# A nanobody against a DUF6265 protein

The site on this DUF6265 domain-containing protein from Sphingomonadaceae mixes oily side chains with acidic and basic ones. A binder has to cover the nonpolar surface without burying charges or hydrogen-bonding groups that have no partner.

Target sequence: MKPVCLVMFLAALSSPPAMADETRVAPPGHVPPPAAIESLAWLAGHWEGTGIDGHAAIETYSPPLAGAIVGHFVQTDAQGAIAFSEFVHIVEADGSLVLRLKHFDAGLKGWEEKAEVQSFPLVAIADGAVYFDGLTMRRDGENGLVSAVVFRRGDGSTGELVFRYTKAGPTR

Starting nanobody: QVQLQESGGGLVQAGGSLRLSCVASGRIPSSSRMVWFRQAPGKERKFVAAIFPGTTNYAESVKGRFTISRDNAKNTVHLQMNSLKPEDTAVYYCHSLNIKRKSEYWGKGTQVTVSS

Predicted starting complex, target first:
Amino acid sequence: MKPVCLVMFLAALSSPPAMADETRVAPPGHVPPPAAIESLAWLAGHWEGTGIDGHAAIETYSPPLAGAIVGHFVQTDAQGAIAFSEFVHIVEADGSLVLRLKHFDAGLKGWEEKAEVQSFPLVAIADGAVYFDGLTMRRDGENGLVSAVVFRRGDGSTGELVFRYTKAGPTR
Amino acid sequence: QVQLQESGGGLVQAGGSLRLSCVASGRIPSSSRMVWFRQAPGKERKFVAAIFPGTTNYAESVKGRFTISRDNAKNTVHLQMNSLKPEDTAVYYCHSLNIKRKSEYWGKGTQVTVSS
């Protein structure tokens, strides 16, 4: 089981060891570091790439406004239809940042209860990269974005799911 | 913790059929992605089929012959394997990925052997 990671259809053929190379997990007692939303202005835009099983995925983020970035993620299936989506807020909270999201099916029916959100407090921030607890977004060269989410296994080990994107062209 | 147990493997002649089952000891949320992988002797583990709410996906080598299905009431995923070929011989593993809870589980595998 250790060499298995849920990655793009090509990576699934190699089944590499489970490695959380992109993500950072907060240690117990972690205090999110000071940060302002403007540090993530580079996230703004439309990012296109591939995700689960090698099928198309996108992420889109607003510019910073009112202490927040608002965005969404879409995963497609083998038929090119929506498999699920996420609605995302990255907000300033308690002098730091937190990423919150909910999941939806193709009919916009939520997976979370009305008051339930998935929350990812900030662990670290660097030029062109943000590390939330188990969720990373970073630039990959001039025009690339990598997003990654940690996954826990039944044996206590961890792996991650990695999404790789290119920014949609400025010609539009 | 969820435990996955595969069953239904065995020896079958080419052209025959088998139905694999993967039963979970705990509840599998309907939002979980369930996958069958297989590993032939001396080869890397390969994707076979996946089922996720509203969608299925198949490796090209099994399209039209294999069907993945899910019975959420019984916490069970099935792989119906028809028109079996000797190259389908492998240990078949069940895999569960819960996107919401960010967790994954593997079964121990069941052997399928297709004789020519």

Every structure and binding verdict here is computed rather than measured. Numbering runs sequentially along each chain, not by an antibody scheme. Each round makes mutations in the template, the best design so far, and is judged against it. All mutations are in the nanobody's binding loops, CDR1 to CDR3.

## The CDR3 and CDR1 loops

Is the K100N variant predicted to hold the target more tightly than the starting nanobody? Seemingly not; its grip loosens. The mutation replaces a long, positive CDR3 side chain with a short, neutral amide. Neither design docks convincingly, so contacts cannot explain the difference. The template keeps K100.

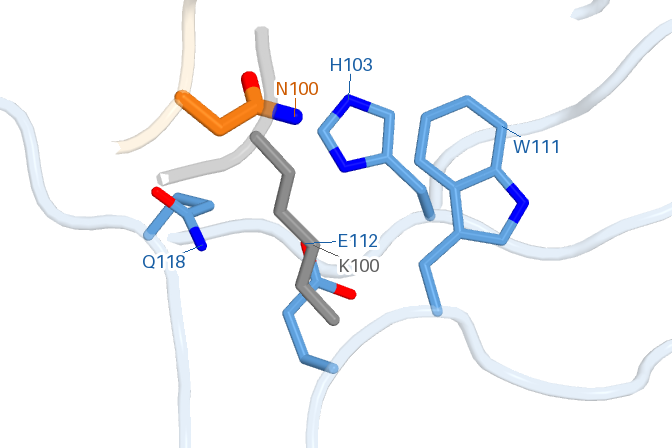
K100N near target H103, W111 and E112, with the old binder overlaid on the new pose; close-ups show old side chains in gray, new ones in orange and target residues in blue. These views use one predicted model apiece and draw its polar contacts as dashes; some don't hold up in repeat predictions, and the text doesn't count them.

Does R33L reduce the predicted hold? No, the hold becomes far firmer. With arginine at this CDR1 position there is no reliable pose, whereas leucine gives one in which it grazes target M8, I52 and D53. Such light contact hardly explains so large a gain; the mutation may instead help the nanobody settle as a whole. R33L enters the template.

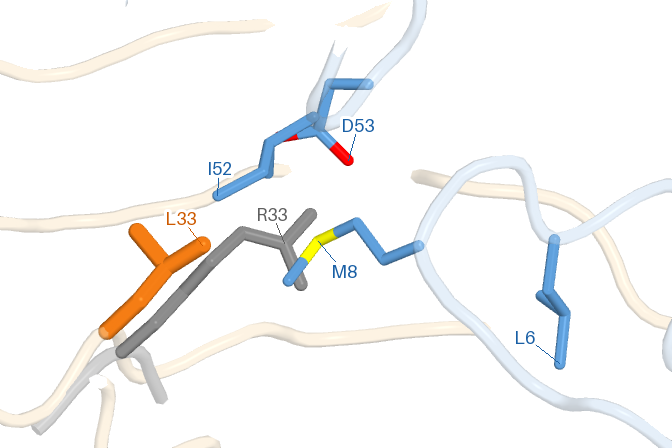
R33L near target M8, I52 and D53.

## CDR2, CDR3 and the strand around target F151

Are N57I, K102R and S103T together predicted to improve on the template? No, they are a large step backward. In the template, N57 of CDR2 rests on target H55 and hydrogen-bonds to the backbone of target A78. In CDR3, K102 lies against target V149 and F151 and pairs its backbone with target R152, while S103 brushes the same strand.

The variant has no dependable pose. Isoleucine cannot make the side-chain hydrogen bond, but the three effects cannot be separated, and none of the mutations is kept.

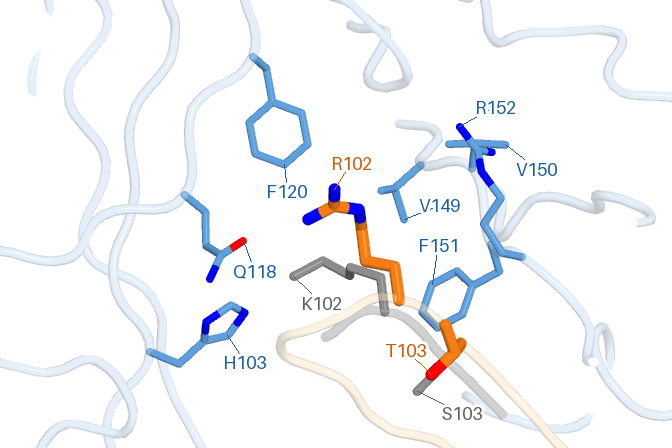
K102R and S103T near target V149, F151 and R152.

Does the T55S, K102R and S103Y variant hold on more tightly? Seemingly yes, in a shifted pose. In CDR2, S55 keeps threonine's hydrogen bond to target D77 but gives up the packing there. R102 preserves lysine's contacts and adds target F120, plausibly because arginine's flat end suits an aromatic neighbor. Y103 packs against target R152, which serine only skimmed, although binder Y105 leaves target G154.

All three mutations join the template. K102R has now appeared in both a loss and a gain, so its companions matter.

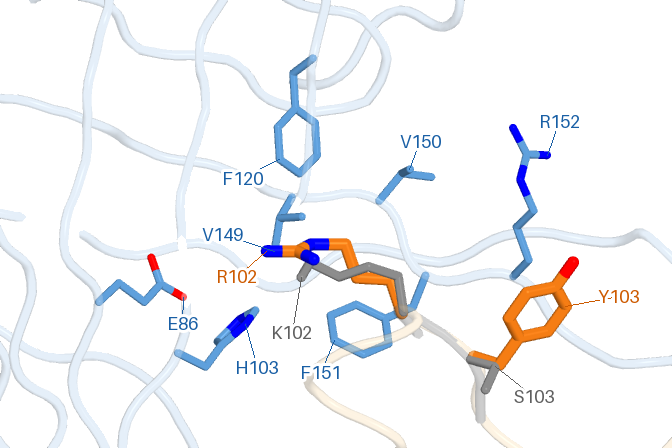
K102R and S103Y near target F120, F151 and R152.

Do L97F, I99S and R102Q weaken the predicted hold? Yes, greatly, and no trustworthy pose remains. In the template, L97 covers target F151, I99 fits against target F84 and W111, and R102 lies along target F120, V149 and F151. Serine and glutamine both offer less surface to this oily patch, which may contribute. The template is unchanged.

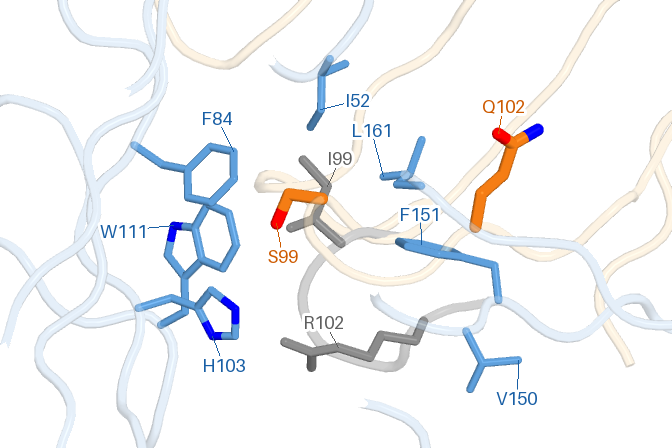
R102Q and I99S overlaid on the earlier pose, near target F84, W111 and F151.

Would S31A, N98T and R102E be expected to make a better binder? No, a far poorer one, with no settled pose. In the template, S31 of CDR1 touches target W111 and N98 only grazes target F151. R102E is chemically the most drastic mutation, putting a shorter, negative side chain against nonpolar surface, but its share of the loss is unknown. The set is discarded.

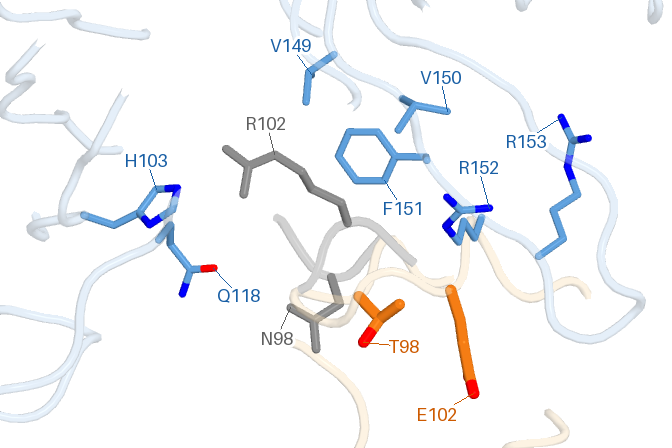
R102E and N98T overlaid on the earlier pose, near target V149, F151 and R152.

## From target D53 across to R153

Does the variant carrying L33R, P53A and N57I grip more tightly? Seemingly yes. Where leucine made only glancing contact, the restored R33 packs against target D53 and forms a salt bridge with it. Binder A53 in CDR2 meets target A83, whereas proline had no steady partner. I57 trades asparagine's packing and hydrogen bond at target A78 for packing on target D53. Binder F52 also leaves target W111 and gains target I52 and Q75.

All three are carried forward. Arginine at 33 gave no reliable pose at the start, so its value appears to depend on the surrounding loops presenting it to the aspartate.

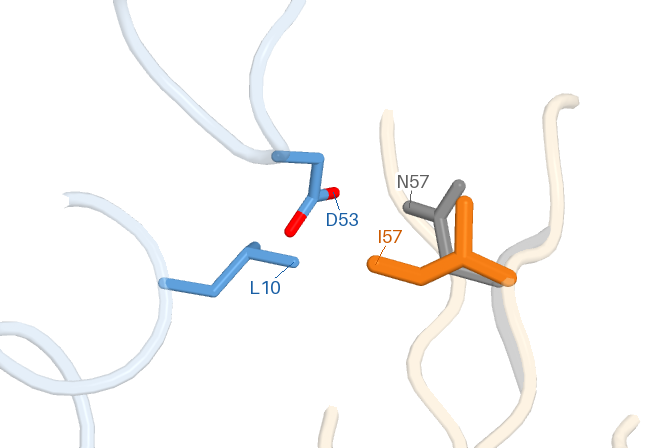
N57I near target L10 and D53, with the old binder overlaid on the new pose.

Do L97F, K100R and R101D reduce the modelled hold? Yes, it weakens. F97 touches target F151 and L161 just as leucine does, and neither residue at 101 has a steady partner. R100 keeps lysine's packing on target W111 and salt bridge to target E116, and gains a backbone hydrogen bond with target Q118. However, it loses the hydrogen bond to the target's W111 backbone and the packing on E112.

The pose shifts, bringing binder P29 to target W111 and binder S31 to the backbone of target A83. These gains apparently do not compensate, and the template stays.

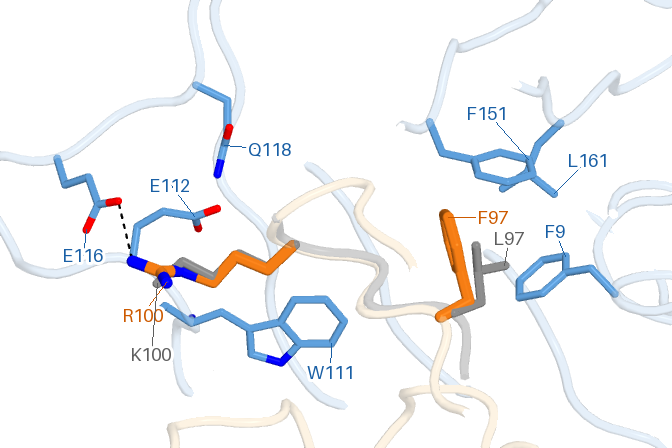
K100R and L97F near target W111, E116, F151 and L161.

Are R102Y, Y103D and E104S predicted to be an improvement? No, they are a large step backward. Y102 keeps arginine's packing and backbone pairing, moves its side-chain hydrogen bond from target Q118 to target H103, and removes a positive charge close to target R152. But D103 only skims the strand where tyrosine packed on target R152 and R153. S104 pairs backbones with target R152 and G154, yet loses glutamate's packing and salt bridge at target R153.

In the shifted pose, binder F52 also leaves target Q75 and A83. Backbone pairing alone seems insufficient, and none of these mutations is adopted.

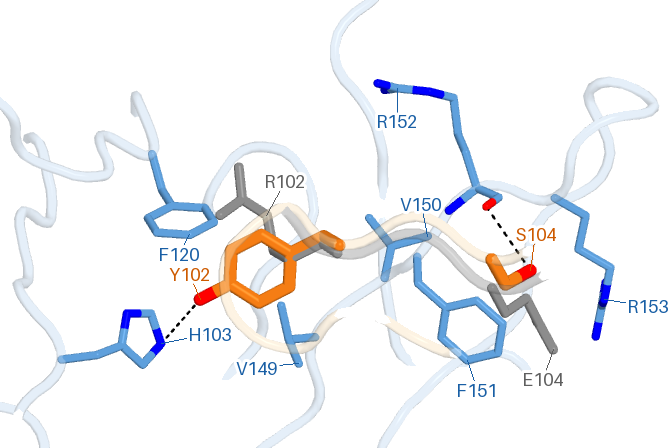
R102Y and E104S near target F151, R152 and R153.

Is the R33Y, F52S and N98S variant expected to hold on more tightly? Seemingly not; its grip loosens sharply. Y33 rests on target I52 but gives up the salt bridge to target D53. The F52 ring spans target I52, Q75, A83 and F84, whereas serine makes no lasting contact. Position 98 merely brushes target F151 either way.

As the pose moves, binder I99 gains target F151, but binder A53 and S55 lose their links to target A83 and A78. Removing both a charge pair and a broad aromatic contact probably explains the loss. The template stands.

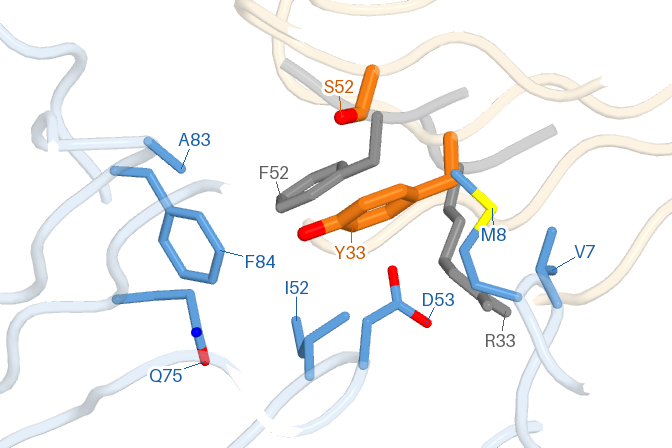
R33Y and F52S near target I52, D53, A83 and F84.

## CDR3 between target W111 and R152

Do S55G, K100Y and R102I lessen the predicted hold? Yes, severely, leaving no credible pose. Glycine removes the hydroxyl from a residue that hydrogen-bonds to target Q79 and the A78 backbone. Tyrosine cannot replace lysine's salt bridge to target E116, and isoleucine lacks arginine's reach and its hydrogen bond to target Q118. Any of these could matter, and all are dropped.

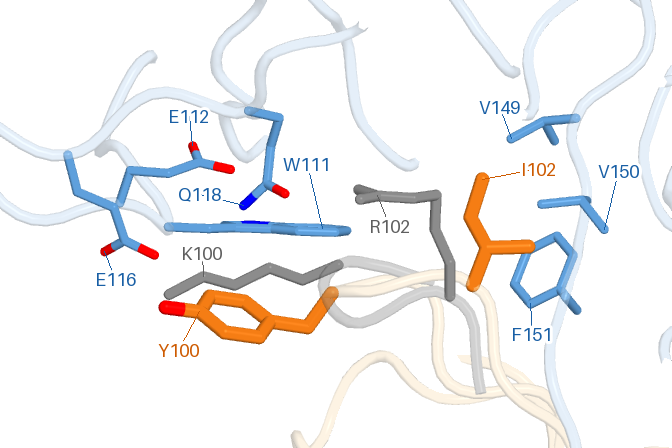
K100Y and R102I overlaid on the earlier pose, near target W111, E116 and F151.

Is Y103V alone predicted to improve on the template? No, the two are roughly equal. Tyrosine packs against target R152 and R153, while valine just grazes target F151 and R152. Binder F52 also loses target Q75, and binder S55 its bond to the target's A78 backbone. The ring at 103 therefore seems dispensable, though without a gain the template keeps it.

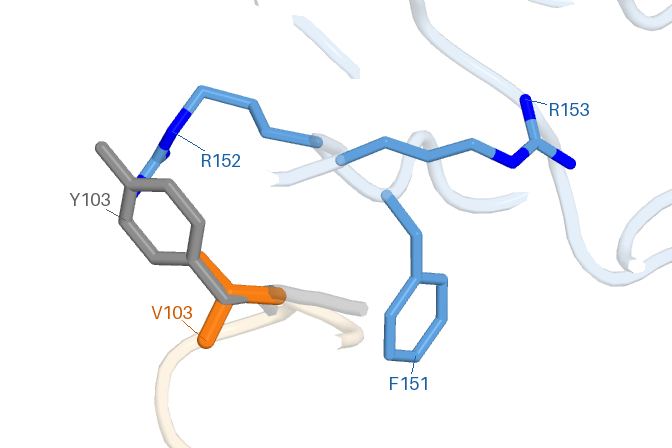
Y103V near target F151, R152 and R153.

Does the R33M, I99S and K100A variant hold on more tightly? Seemingly not; its grip is far looser, with no convincing pose. These mutations remove the charges that pair with target D53 and E116 and shrink the oily side chain against target F84 and W111. With three contacts disturbed at once, no single cause can be named. The template is retained.

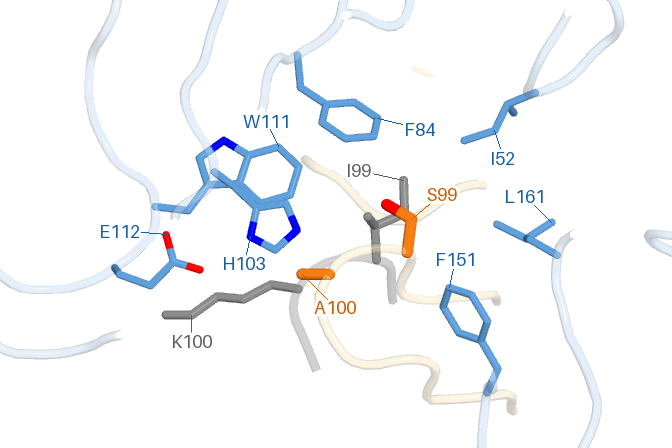
I99S and K100A overlaid on the earlier pose, near target F84, W111 and E112.

Do R33L, I99Y and R102F reduce the predicted hold? Yes, by a wide margin, and the docking becomes uncertain. Leucine cannot form a salt bridge with target D53. Tyrosine may crowd the space beside target F84 and W111, and phenylalanine cannot hydrogen-bond to target Q118. R33L helped the starting nanobody, but that gain does not guarantee one in this new setting. Nothing is carried forward.

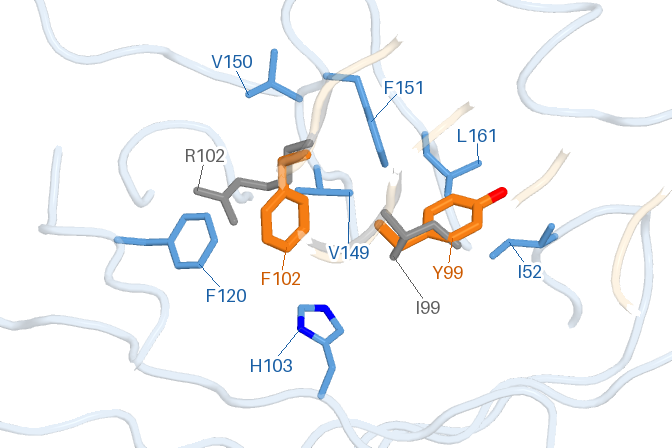
R102F and I99Y near target I52, F120 and F151.

Are S31G, K100Y and E104A predicted to be a step forward? No, a long step back, without a reliable pose. Glycine removes the small side chain beside target W111, and the other two mutations eliminate the salt bridges to target E116 and R153. Those charge pairs may help locate CDR3, although this round does not test them separately. The template stays.

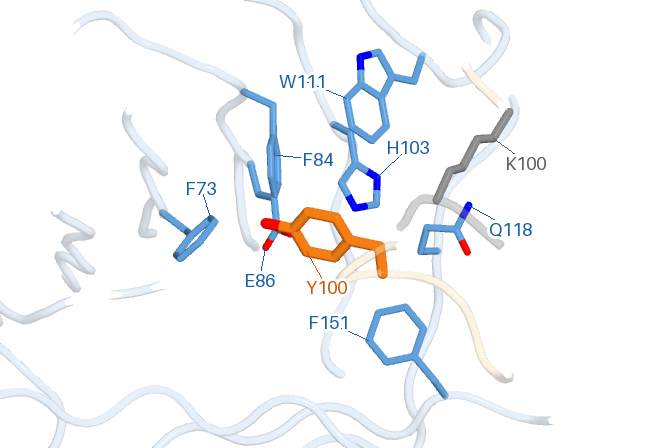
K100Y overlaid on the earlier pose, near target H103, W111 and Q118.

Does K100R on its own give a tighter grip? Seemingly not; the grip loosens. As before, arginine keeps the packing on target W111 and the salt bridge to target E116, and adds a backbone hydrogen bond with target Q118. It again loses the packing on target E112 and the bond to the target's W111 backbone.

This time the loss belongs to one mutation. Positive charge is apparently not enough, and lysine's compact tip may fit this loop better than arginine's broad one. K100 remains.

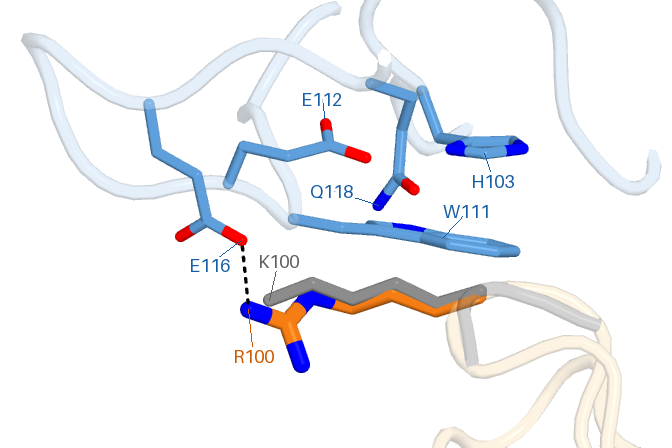
K100R near target W111, E112, E116 and Q118.

## Target F84, F151 and their neighbors

Do L97F, I99V and Y103V reduce the predicted hold? No, it becomes firmer. F97 keeps leucine's partners, target F151 and L161, and V99 keeps isoleucine's, target F84 and W111. V103 packs on target R152 but lacks tyrosine's contact with target R153.

The pose shifts, so that binder S55 packs against and hydrogen-bonds to target D77, and binder K100 reaches target H103. Binder R33 loses its packing on target D53 while keeping the salt bridge, and binder F52 leaves target I52 and Q75. A larger residue at 97 with a smaller one at 99 may seat the loop better, though neither is tested alone. All three enter the template.

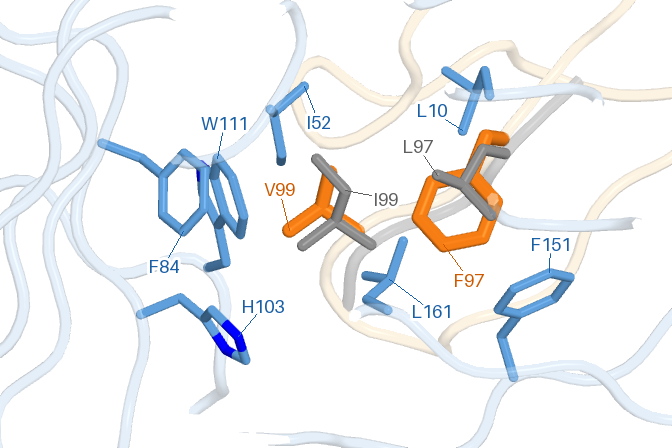
I99V and L97F near target F84, W111, F151 and L161.

Are R33Y, I57L and R102Y predicted to improve on this template? No, they are far worse, and no dependable pose emerges. Y33 cannot form the salt bridge to target D53, and L57 reshapes the side chain packed against that same aspartate. Y102 puts a rigid ring where flexible arginine lies on target F120, V149 and F151. Tyrosine at 102 docked in an earlier variant, so it cannot simply be blamed here. The set is rejected.

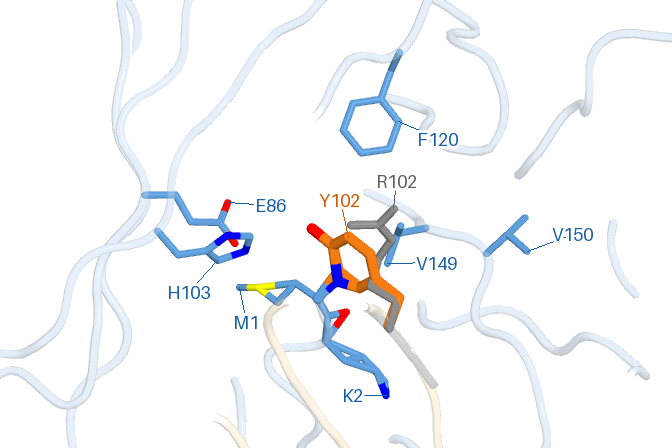
R102Y near target H103, F120 and V149.

## The whole interface

The best design is the L97F, I99V and Y103V variant. It has a confidently modelled interface and is predicted to bind far better than the start, from which it differs by P53A, T55S, N57I, L97F, I99V, K102R and S103V.

Final sequence: QVQLQESGGGLVQAGGSLRLSCVASGRIPSSSRMVWFRQAPGKERKFVAAIFAGSTIYAESVKGRFTISRDNAKNTVHLQMNSLKPEDTAVYYCHSFNVKRRVEYWGKGTQVTVSS

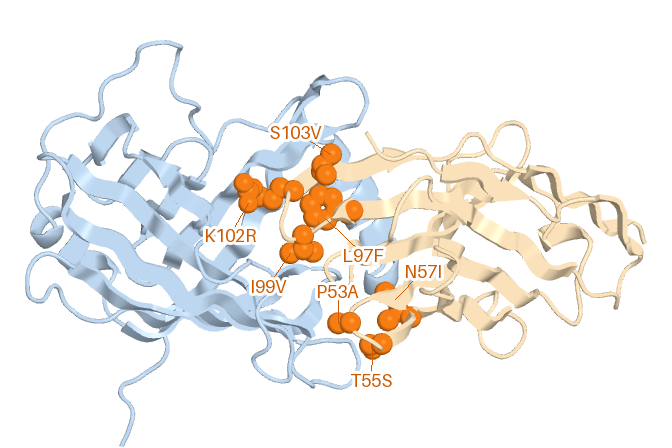
The final complex, with the target in pale blue, the binder in pale orange and the side chains that differ from the start as orange spheres.

The predictions favor a CDR3 that covers the target's aromatic patch: F97 on target F151 and L161, a compact nonpolar residue at 99 on target F84 and W111, and a long R102 across target F120, V149 and F151. Binder residues 102 and 104 pair their backbones with target R152, while 103 accepts either tyrosine or valine.

Around this patch, they favor three salt bridges: binder K100 to target E116, binder E104 to target R153 and, once CDR2 is remodelled, binder R33 to target D53. CDR2 supplies an aromatic F52 for target F84, a small A53 for target A83, a hydroxyl at 55 for target D77 and Q79, and I57 against target D53.

The clearest thing to avoid is replacing K100, even with arginine. The predictions also disfavor combinations that remove salt bridges, strip the ring from 52, put serine or tyrosine at 99, or replace R102, though these mutations are only ever tested alongside others.